Target, a DUF1476 domain-containing protein: MEDDHKKSGKKVLEERKRAFEAKYQQDEEIKFKTRNRANRLLGLWLAGKFGFGEAQTQAYAKDMIETGFADPEGAGVIAKALGDLATHGQNMSEHGLKREMERLTAIASEQIITEMLGDNA

Starting design, a 68-residue minibinder: LSPEERRRRFRLILRFLRRFYQRLLRHAPPGSPEAREAERELARVERAERTDGDDDLDDIFEAYIRLI

The predicted pose of the binder on its target:
Amino acid sequence: MEDDHKKSGKKVLEERKRAFEAKYQQDEEIKFKTRNRANRLLGLWLAGKFGFGEAQTQAYAKDMIETGFADPEGAGVIAKALGDLATHGQNMSEHGLKREMERLTAIASEQIITEMLGDNA
Amino acid sequence: LSPEERRRRFRLILRFLRRFYQRLLRHAPPGSPEAREAERELARVERAERTDGDDDLDDIFEAYIRLI
């Protein structure tokens, strides 16, 4: 080979296809994990507001994750949280709740990324 | 939720569990309780991958929720 840094055009295209597919798959995994983690964090945060004990807190967080499984855009999780807030006499607007969810999602993203970097070591 | 999206999400869950338990098995002492659990859970994941998971669905979701 006269130039060890060059590859055939067919090999480069195939490698780029595989890299794109791998990147896309990893991005989908990260997004899905992040959403589920954020839903758990929301459940934990709300359980604290509601004064739940340890067992009830874990059950509530689980229920929030399960609500998210059938919820492609997050509206079901928000609706459940608003209903539960009202049931527990908490005054929080949908806008305020969505802001809190954005904050919790950022936290979830940092946790998932940190965990994945550790797994790849 | 469309059937295609449901299948895609289920496969993402299976991929997570497989990677988690494969990693656990790599690092756990041979014959430990952790190694035995990882072997059982990997067998469950592999069955679900072959059968599209109809009989294992609740167990797969429960394992995922426990780890997420």

The site was a helical surface of the target with a hydrophobic centre formed by Phe32, Ile65 and Phe69. Around it lay the target's Ala70 and a polar rim of Gln25, Glu29, Lys33, Asn36, Arg37, Arg40, Lys62 and Glu66. The binder met this surface with its first and third helices and both ends of its chain. All structures and outcomes here were computed, and none was tested in the laboratory. Each variant carried several swaps in the binder and was compared with the baseline, the best design up to that point.

The first variant was R9Y/R15T/R23S/E62F. Binder Arg9 lay against target Phe32 and Pro72, Arg15 and Arg23 formed salt bridges to target Glu29 and Asp119, and Glu62 paired with target Lys62. Relative to the baseline, the swaps made the predicted interaction much weaker. The binder could not be placed reliably, plausibly because so much charge pairing was removed at once.

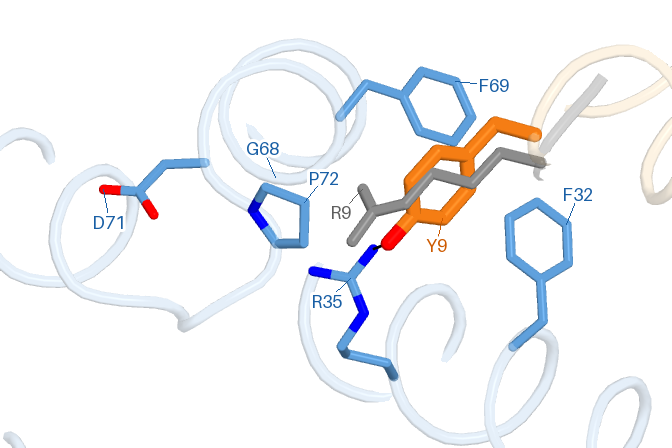
R9Y near target Phe32, Arg35, Phe69 and Pro72, with the old side chain in gray, the new one in orange and target residues in blue. Throughout, dashed lines are the polar contacts of just the one model drawn; only those that persist from model to model count as bonds in the text.

L12V/R23A/F61L shortened binder Leu12, which touched target Glu29 and Phe32, Arg23, which paired with target Asp119, and Phe61, which rested on target Phe69. Compared with the baseline, it produced much looser predicted binding. No dependable arrangement emerged, though the smaller side chains may have covered the aromatic centre too thinly.

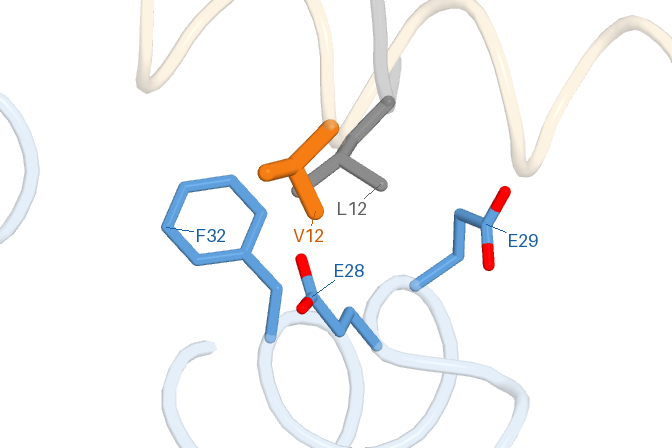
L12V beside target Glu28, Glu29 and Phe32.

F16Y/R19H/R23Y changed a stripe of the first helix, where Phe16 touched target Lys33 and the two arginines paired with target Glu29 and Asp119. When it was introduced, modelled binding was greatly weakened. The binder's position was uncertain, so the loss of positive charge facing acidic residues was only a possible cause.

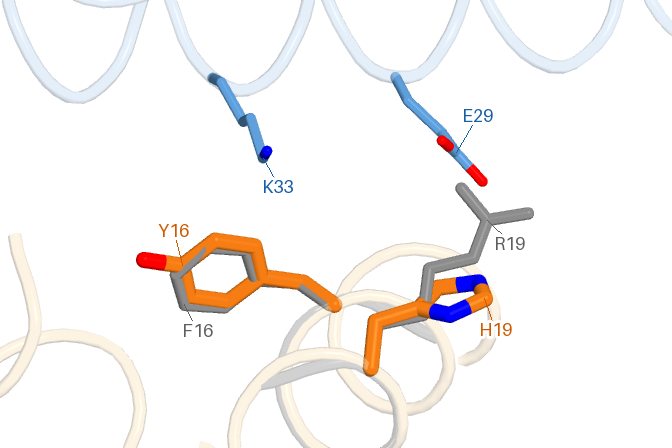
F16Y/R19H near target Glu29 and Lys33, with the variant laid onto the earlier design's pose.

R15Y/F61K/Y64R replaced binder Arg15, the partner of target Glu29, and two rings on target Phe69: Phe61, and Tyr64, which also hydrogen-bonded to target Asn36. These swaps made the computed interaction far weaker. Again there was no trustworthy model of the complex. Charged side chains are costly to bury, and probably suited the hydrophobic centre poorly.

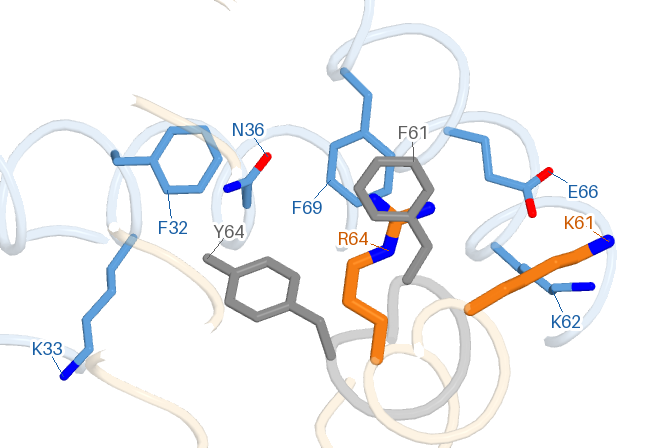
Y64R/F61K near target Phe32, Asn36 and Phe69, with the variant overlaid on the earlier design's pose.

In E5L/F61L/I68K, binder Glu5 had no regular partner and Phe61 lay on target Phe69. Binder Ile68 sat against target Lys33 and Asn36, its backbone hydrogen-bonded to target Arg37 and Arg40. The variant produced looser predicted binding than the baseline. The binder docked differently, with Leu61 on target Phe20, Lys23 and Tyr24, and Lys68 paired with target Asp27. A lysine may have been unwelcome in the basic patch that had held the chain's end.

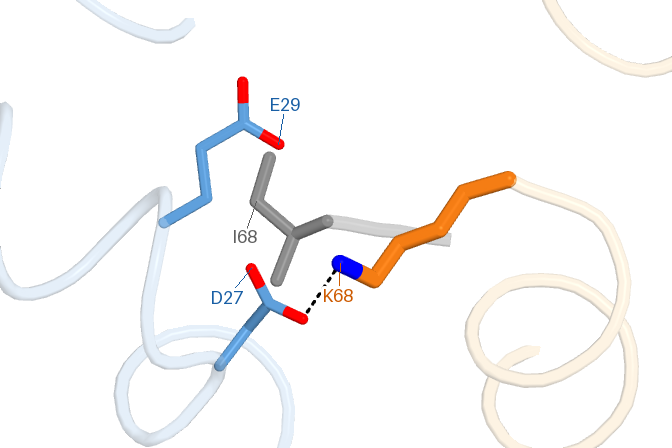
I68K with target Asp27 and Glu29, the old binder laid onto the new pose.

R9M/H27R/I65V revisited binder Arg9, which touched target Phe32 and Pro72 and bonded to the backbone of target Phe69, but sat near the like charge of target Arg35. Binder His27 had no steady contact, while binder Ile65 met target Lys62, Ile65, Glu66 and Phe69. With these swaps, predicted binding improved, and all three entered the baseline. Met9 lay against target Phe32 and Phe69, Arg27 grazed target Gly118 and Asp119, and Val65 kept the old contacts except target Glu66. Methionine plausibly covered the rings without the charge repulsion, although its share of the gain was not isolated.

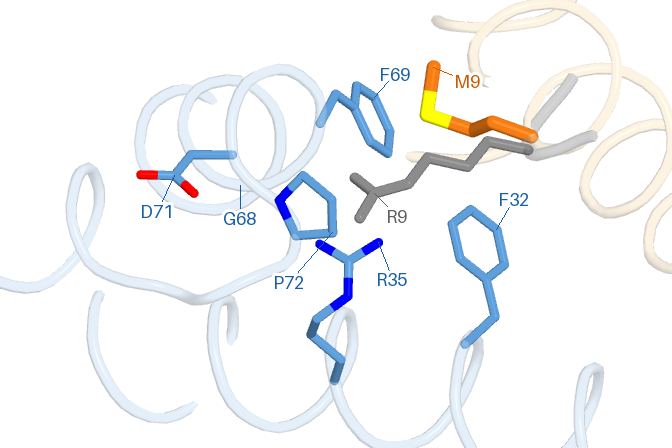
R9M among target Phe32, Arg35, Phe69 and Pro72.

L57D/Y64F/L67V altered the third helix, where Tyr64 touched target Phe32 and Phe69 and hydrogen-bonded to target Asn36, and neither leucine had a lasting contact. Relative to the new baseline, it made the predicted interaction much weaker. Phe64 stayed on target Phe32 and Asn36, but both it and binder Val65 lost target Phe69. Val67 brushed target Arg37. Asp57 stayed clear of the target, so any harm from it was probably indirect, perhaps through the binder's own packing.

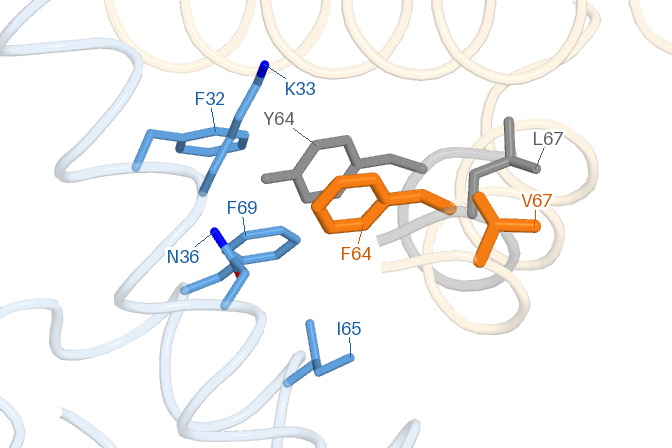
Y64F/L67V near target Phe32, Asn36, Ile65 and Phe69.

G53S/Y64F/L67V repeated the swaps at Tyr64 and Leu67, kept Leu57, and changed Gly53, a binder loop residue with no target partner. It produced tighter predicted binding and became the baseline. Phe64 lacked the hydrogen bond but touched target Phe32, Asn36, Ile65 and Phe69, while Val67 skimmed target Lys33 and Arg37. The binder shifted, bringing its Leu1 onto target Glu66 and Ala70 and parting its Arg8 from target Glu28. Phenylalanine thus seemed to suit the centre. The contrast with the preceding variant pointed to L57D as a liability, though G53S may also have helped.

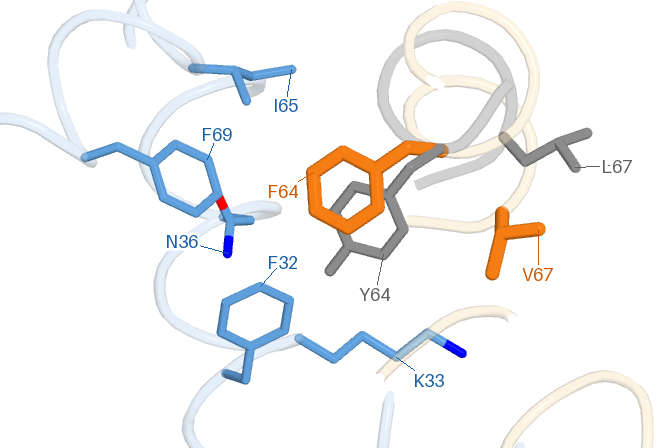
Y64F/L67V, in the variant carrying G53S, near target Phe32, Asn36, Ile65 and Phe69.

E5Q/F20H/D54T changed binder Glu5, now against target Ala70, Phe20, in faint contact with target Lys33, and Asp54, which had no partner. When these swaps were introduced, expected binding was essentially unchanged, and they were not kept. Gln5 hydrogen-bonded to the backbone of target Ala70, while His20 and Thr54 made no stable contact. The changes may have been too peripheral to matter, or may have cancelled out.

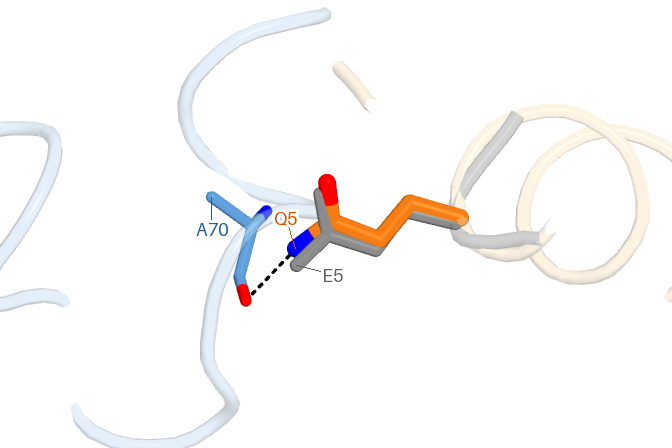
E5Q beside target Ala70.

E5I/M9F/R27N replaced binder Glu5 on target Ala70, Met9 on target Glu66 and Phe69, and Arg27, by then hydrogen-bonded to target Asp119 and Asn120. It made the modelled interaction much weaker. Ile5 and Phe9 kept the same partners, but Asn27 had none and binder Phe64 lost target Ile65. A rigid ring at position 9 may have fitted less well than flexible methionine, though the contacts hardly explained so large a drop.

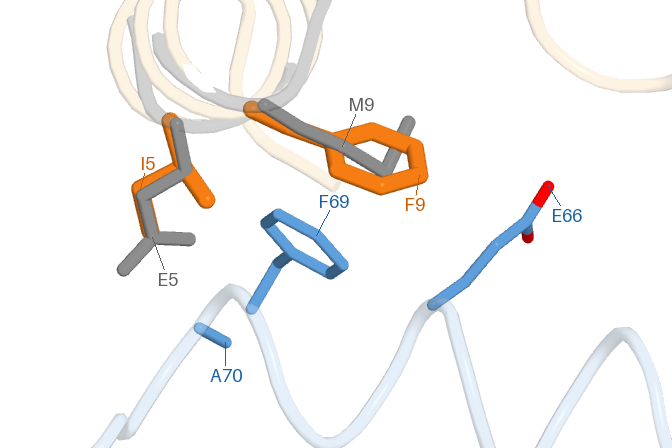
M9F/E5I near target Glu66, Phe69 and Ala70.

L1Y/R27E/F64G/V65T involved binder Leu1, on target Glu66, Phe69 and Ala70, Arg27, on target Asp119 and Asn120, and Phe64, across the hydrophobic centre. Binder Val65 bonded through its backbone to target Arg40. Compared with the baseline, the variant gave looser computed binding. Thr65 kept that bond, but Tyr1 lost target Phe69, and Glu27 and Gly64 had no regular partners. Removing the central ring was a likely cost.

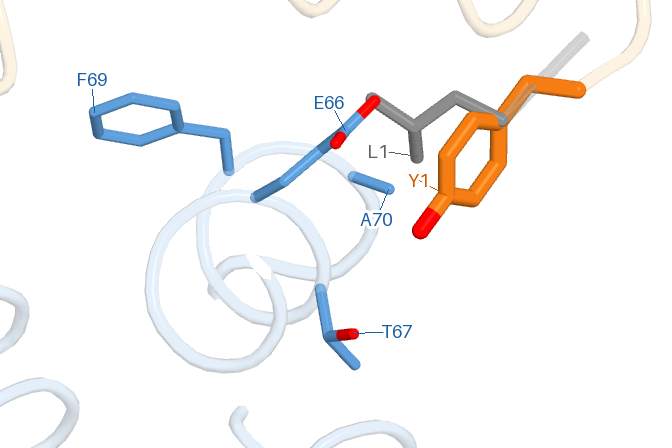
L1Y beside target Glu66, Phe69 and Ala70.

L1I/R8Y/R23E changed the same Leu1, along with Arg8, which grazed target Phe69, and Arg23, now paired with target Glu29. Once these were introduced, predicted binding was greatly weakened. Ile1 only brushed target Phe69 and Ala70, and neither Tyr8 nor Glu23 engaged the target. Reversing the charge opposite a glutamate probably hurt, as may the looser seating of the N-terminus.

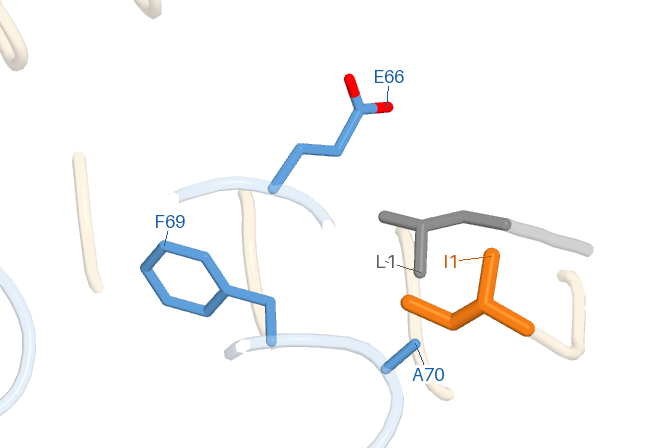
L1I beside target Glu66, Phe69 and Ala70.

L1F/R6G/R8Q again altered Leu1 and Arg8 around target Phe69, and replaced binder Arg6, which formed a salt bridge with target Glu66. The swaps made the expected interaction far weaker than the baseline's. Phe1 kept only a glancing contact with target Phe69, Gly6 and Gln8 had none, and binder Leu12 came off that ring. Glycine removed a charge pair and, being a poor helix former, may also have loosened the first helix.

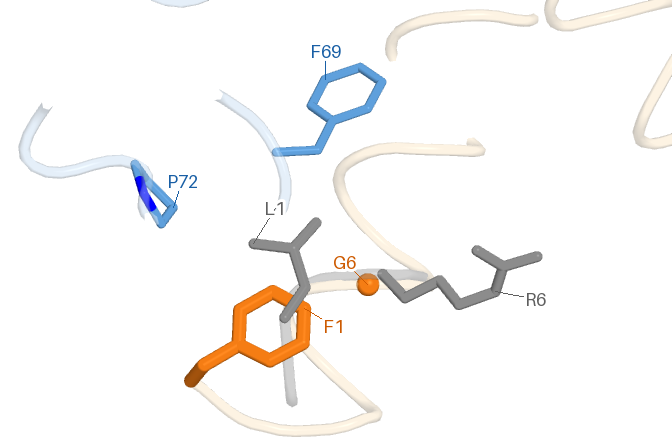
L1F/R6G with target Phe69 and Pro72, the old binder laid onto the new pose.

L1Q/R6I/M9F changed three binder residues that met target Glu66, with Leu1 and Met9 also covering target Phe69. It produced much looser modelled binding. The binder shifted: Gln1 bonded to the backbone of target Phe69 and Ala70, Phe9 lay on target Phe32 and Phe69, and Ile6 found no partner. New salt bridges elsewhere apparently did not make up for the lost hold around target Glu66.

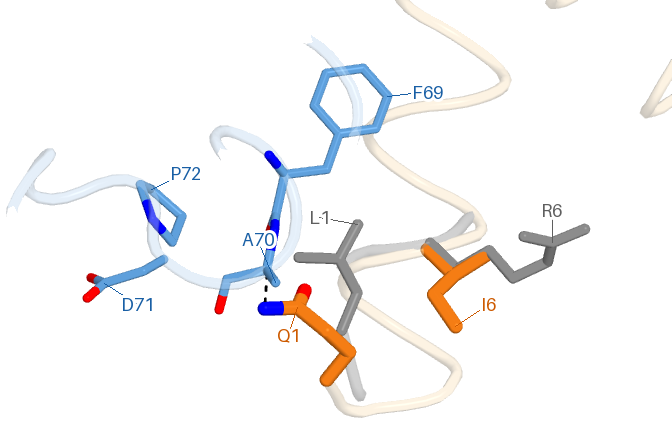
L1Q/R6I with target Phe69, Ala70 and Pro72, the old binder overlaid on the new pose.

E5W/I13V/F16I/F61W resized binder Glu5 on target Ala70, Ile13 on target Phe69, Phe16 on target Phe32 and Lys33, and Phe61 on target Lys62 and Ile65. When it was introduced, predicted binding was weakened. In a shifted pose, Trp5 reached target Pro72, Val13 moved to target Phe32 and Ile16 added target Glu29. Trp61 touched target Ile65 and Phe69 and hydrogen-bonded to target Glu66. Binder positions 12 and 13 both left target Phe69, suggesting that the new contacts came at the expense of the first helix's fit.

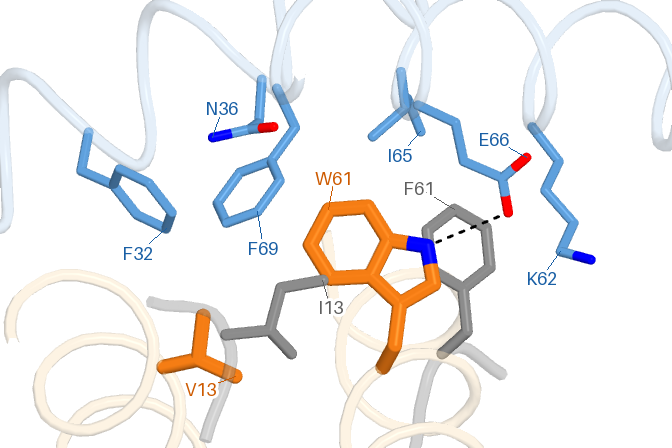
F61W/I13V near target Phe32, Ile65, Glu66 and Phe69.

E5Q/R27Q/D52G/I68V changed binder Glu5 on target Ala70, Arg27 on target Asp119 and Asn120, and the unengaged loop residue Asp52. It also trimmed Ile68, which touched target Lys33, Asn36 and Ile65. Relative to the baseline, it made the predicted interaction stronger, and all four swaps were kept. Gln5 bonded to the backbone of target Ala70, while Gln27 and Gly52 had no steady partners. Val68 retained target Asn36 and the backbone bonds to target Arg37 and Arg40, and binder Val65 gained target Lys62 and Ile65. A smaller terminal residue may have let the third helix settle, but no swap was isolated, and E5Q had earlier appeared in a neutral variant.

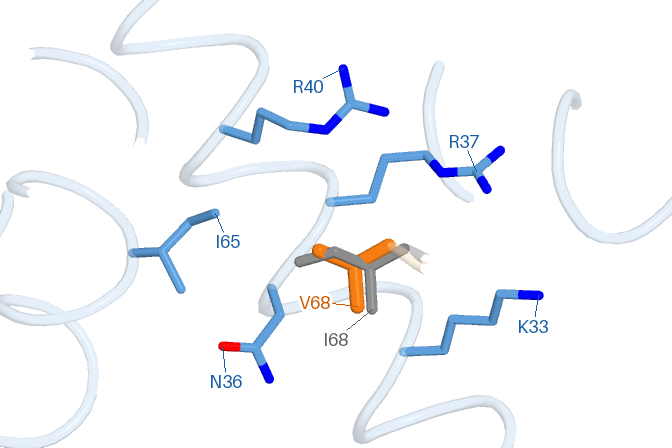
I68V near target Lys33, Asn36, Arg37, Arg40 and Ile65.

The E5Q/R27Q/D52G/I68V variant was the best overall, with a confidently modelled interface and far stronger predicted binding than the start. Relative to the starting design, it carried E5Q/R9M/H27Q/D52G/G53S/Y64F/I65V/L67V/I68V.

Final design: LSPEQRRRMFRLILRFLRRFYQRLLRQAPPGSPEAREAERELARVERAERTGSDDDLDDIFEAFVRVV

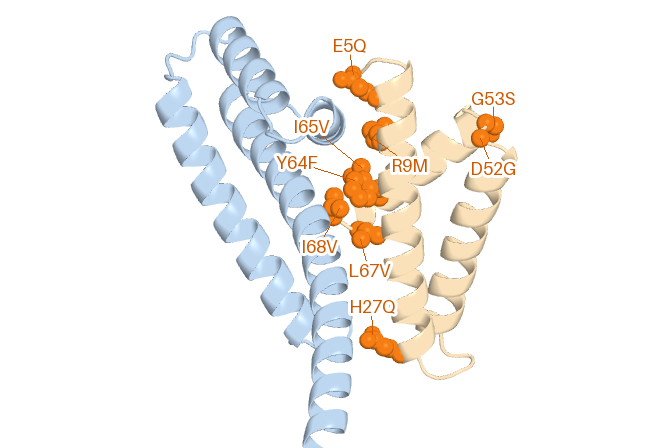
The final complex, with the target in pale blue, the binder in pale orange and side chains that differ from the start as orange spheres.

The predictions favored uncharged, hydrophobic cover over target Phe32, Ile65 and Phe69. The binder supplied it with aliphatic or flexible side chains at Leu1, Met9, Leu12, Ile13 and Val65, and rings at Phe16, Phe61 and Phe64. At the rim they favored complementary partners: binder Arg6 for target Glu66, Arg23 for target Glu29 and Glu62 for target Lys62, with hydrogen bonds from binder Gln5 and Arg19 to target Ala70 and Gln25. A small hydrophobic residue at position 68 suited target Asn36, its backbone held by target Arg37 and Arg40, whereas contact with target Asp119 appeared dispensable.

Because swaps always came in groups, the cautions remained inferences. The predictions disfavored variants that put positive charge at binder positions 61, 64 or 68, removed the ring at 61 or 64, placed an aromatic residue at 9 or aspartate at 57, or replaced Leu1, Arg6 or Arg23.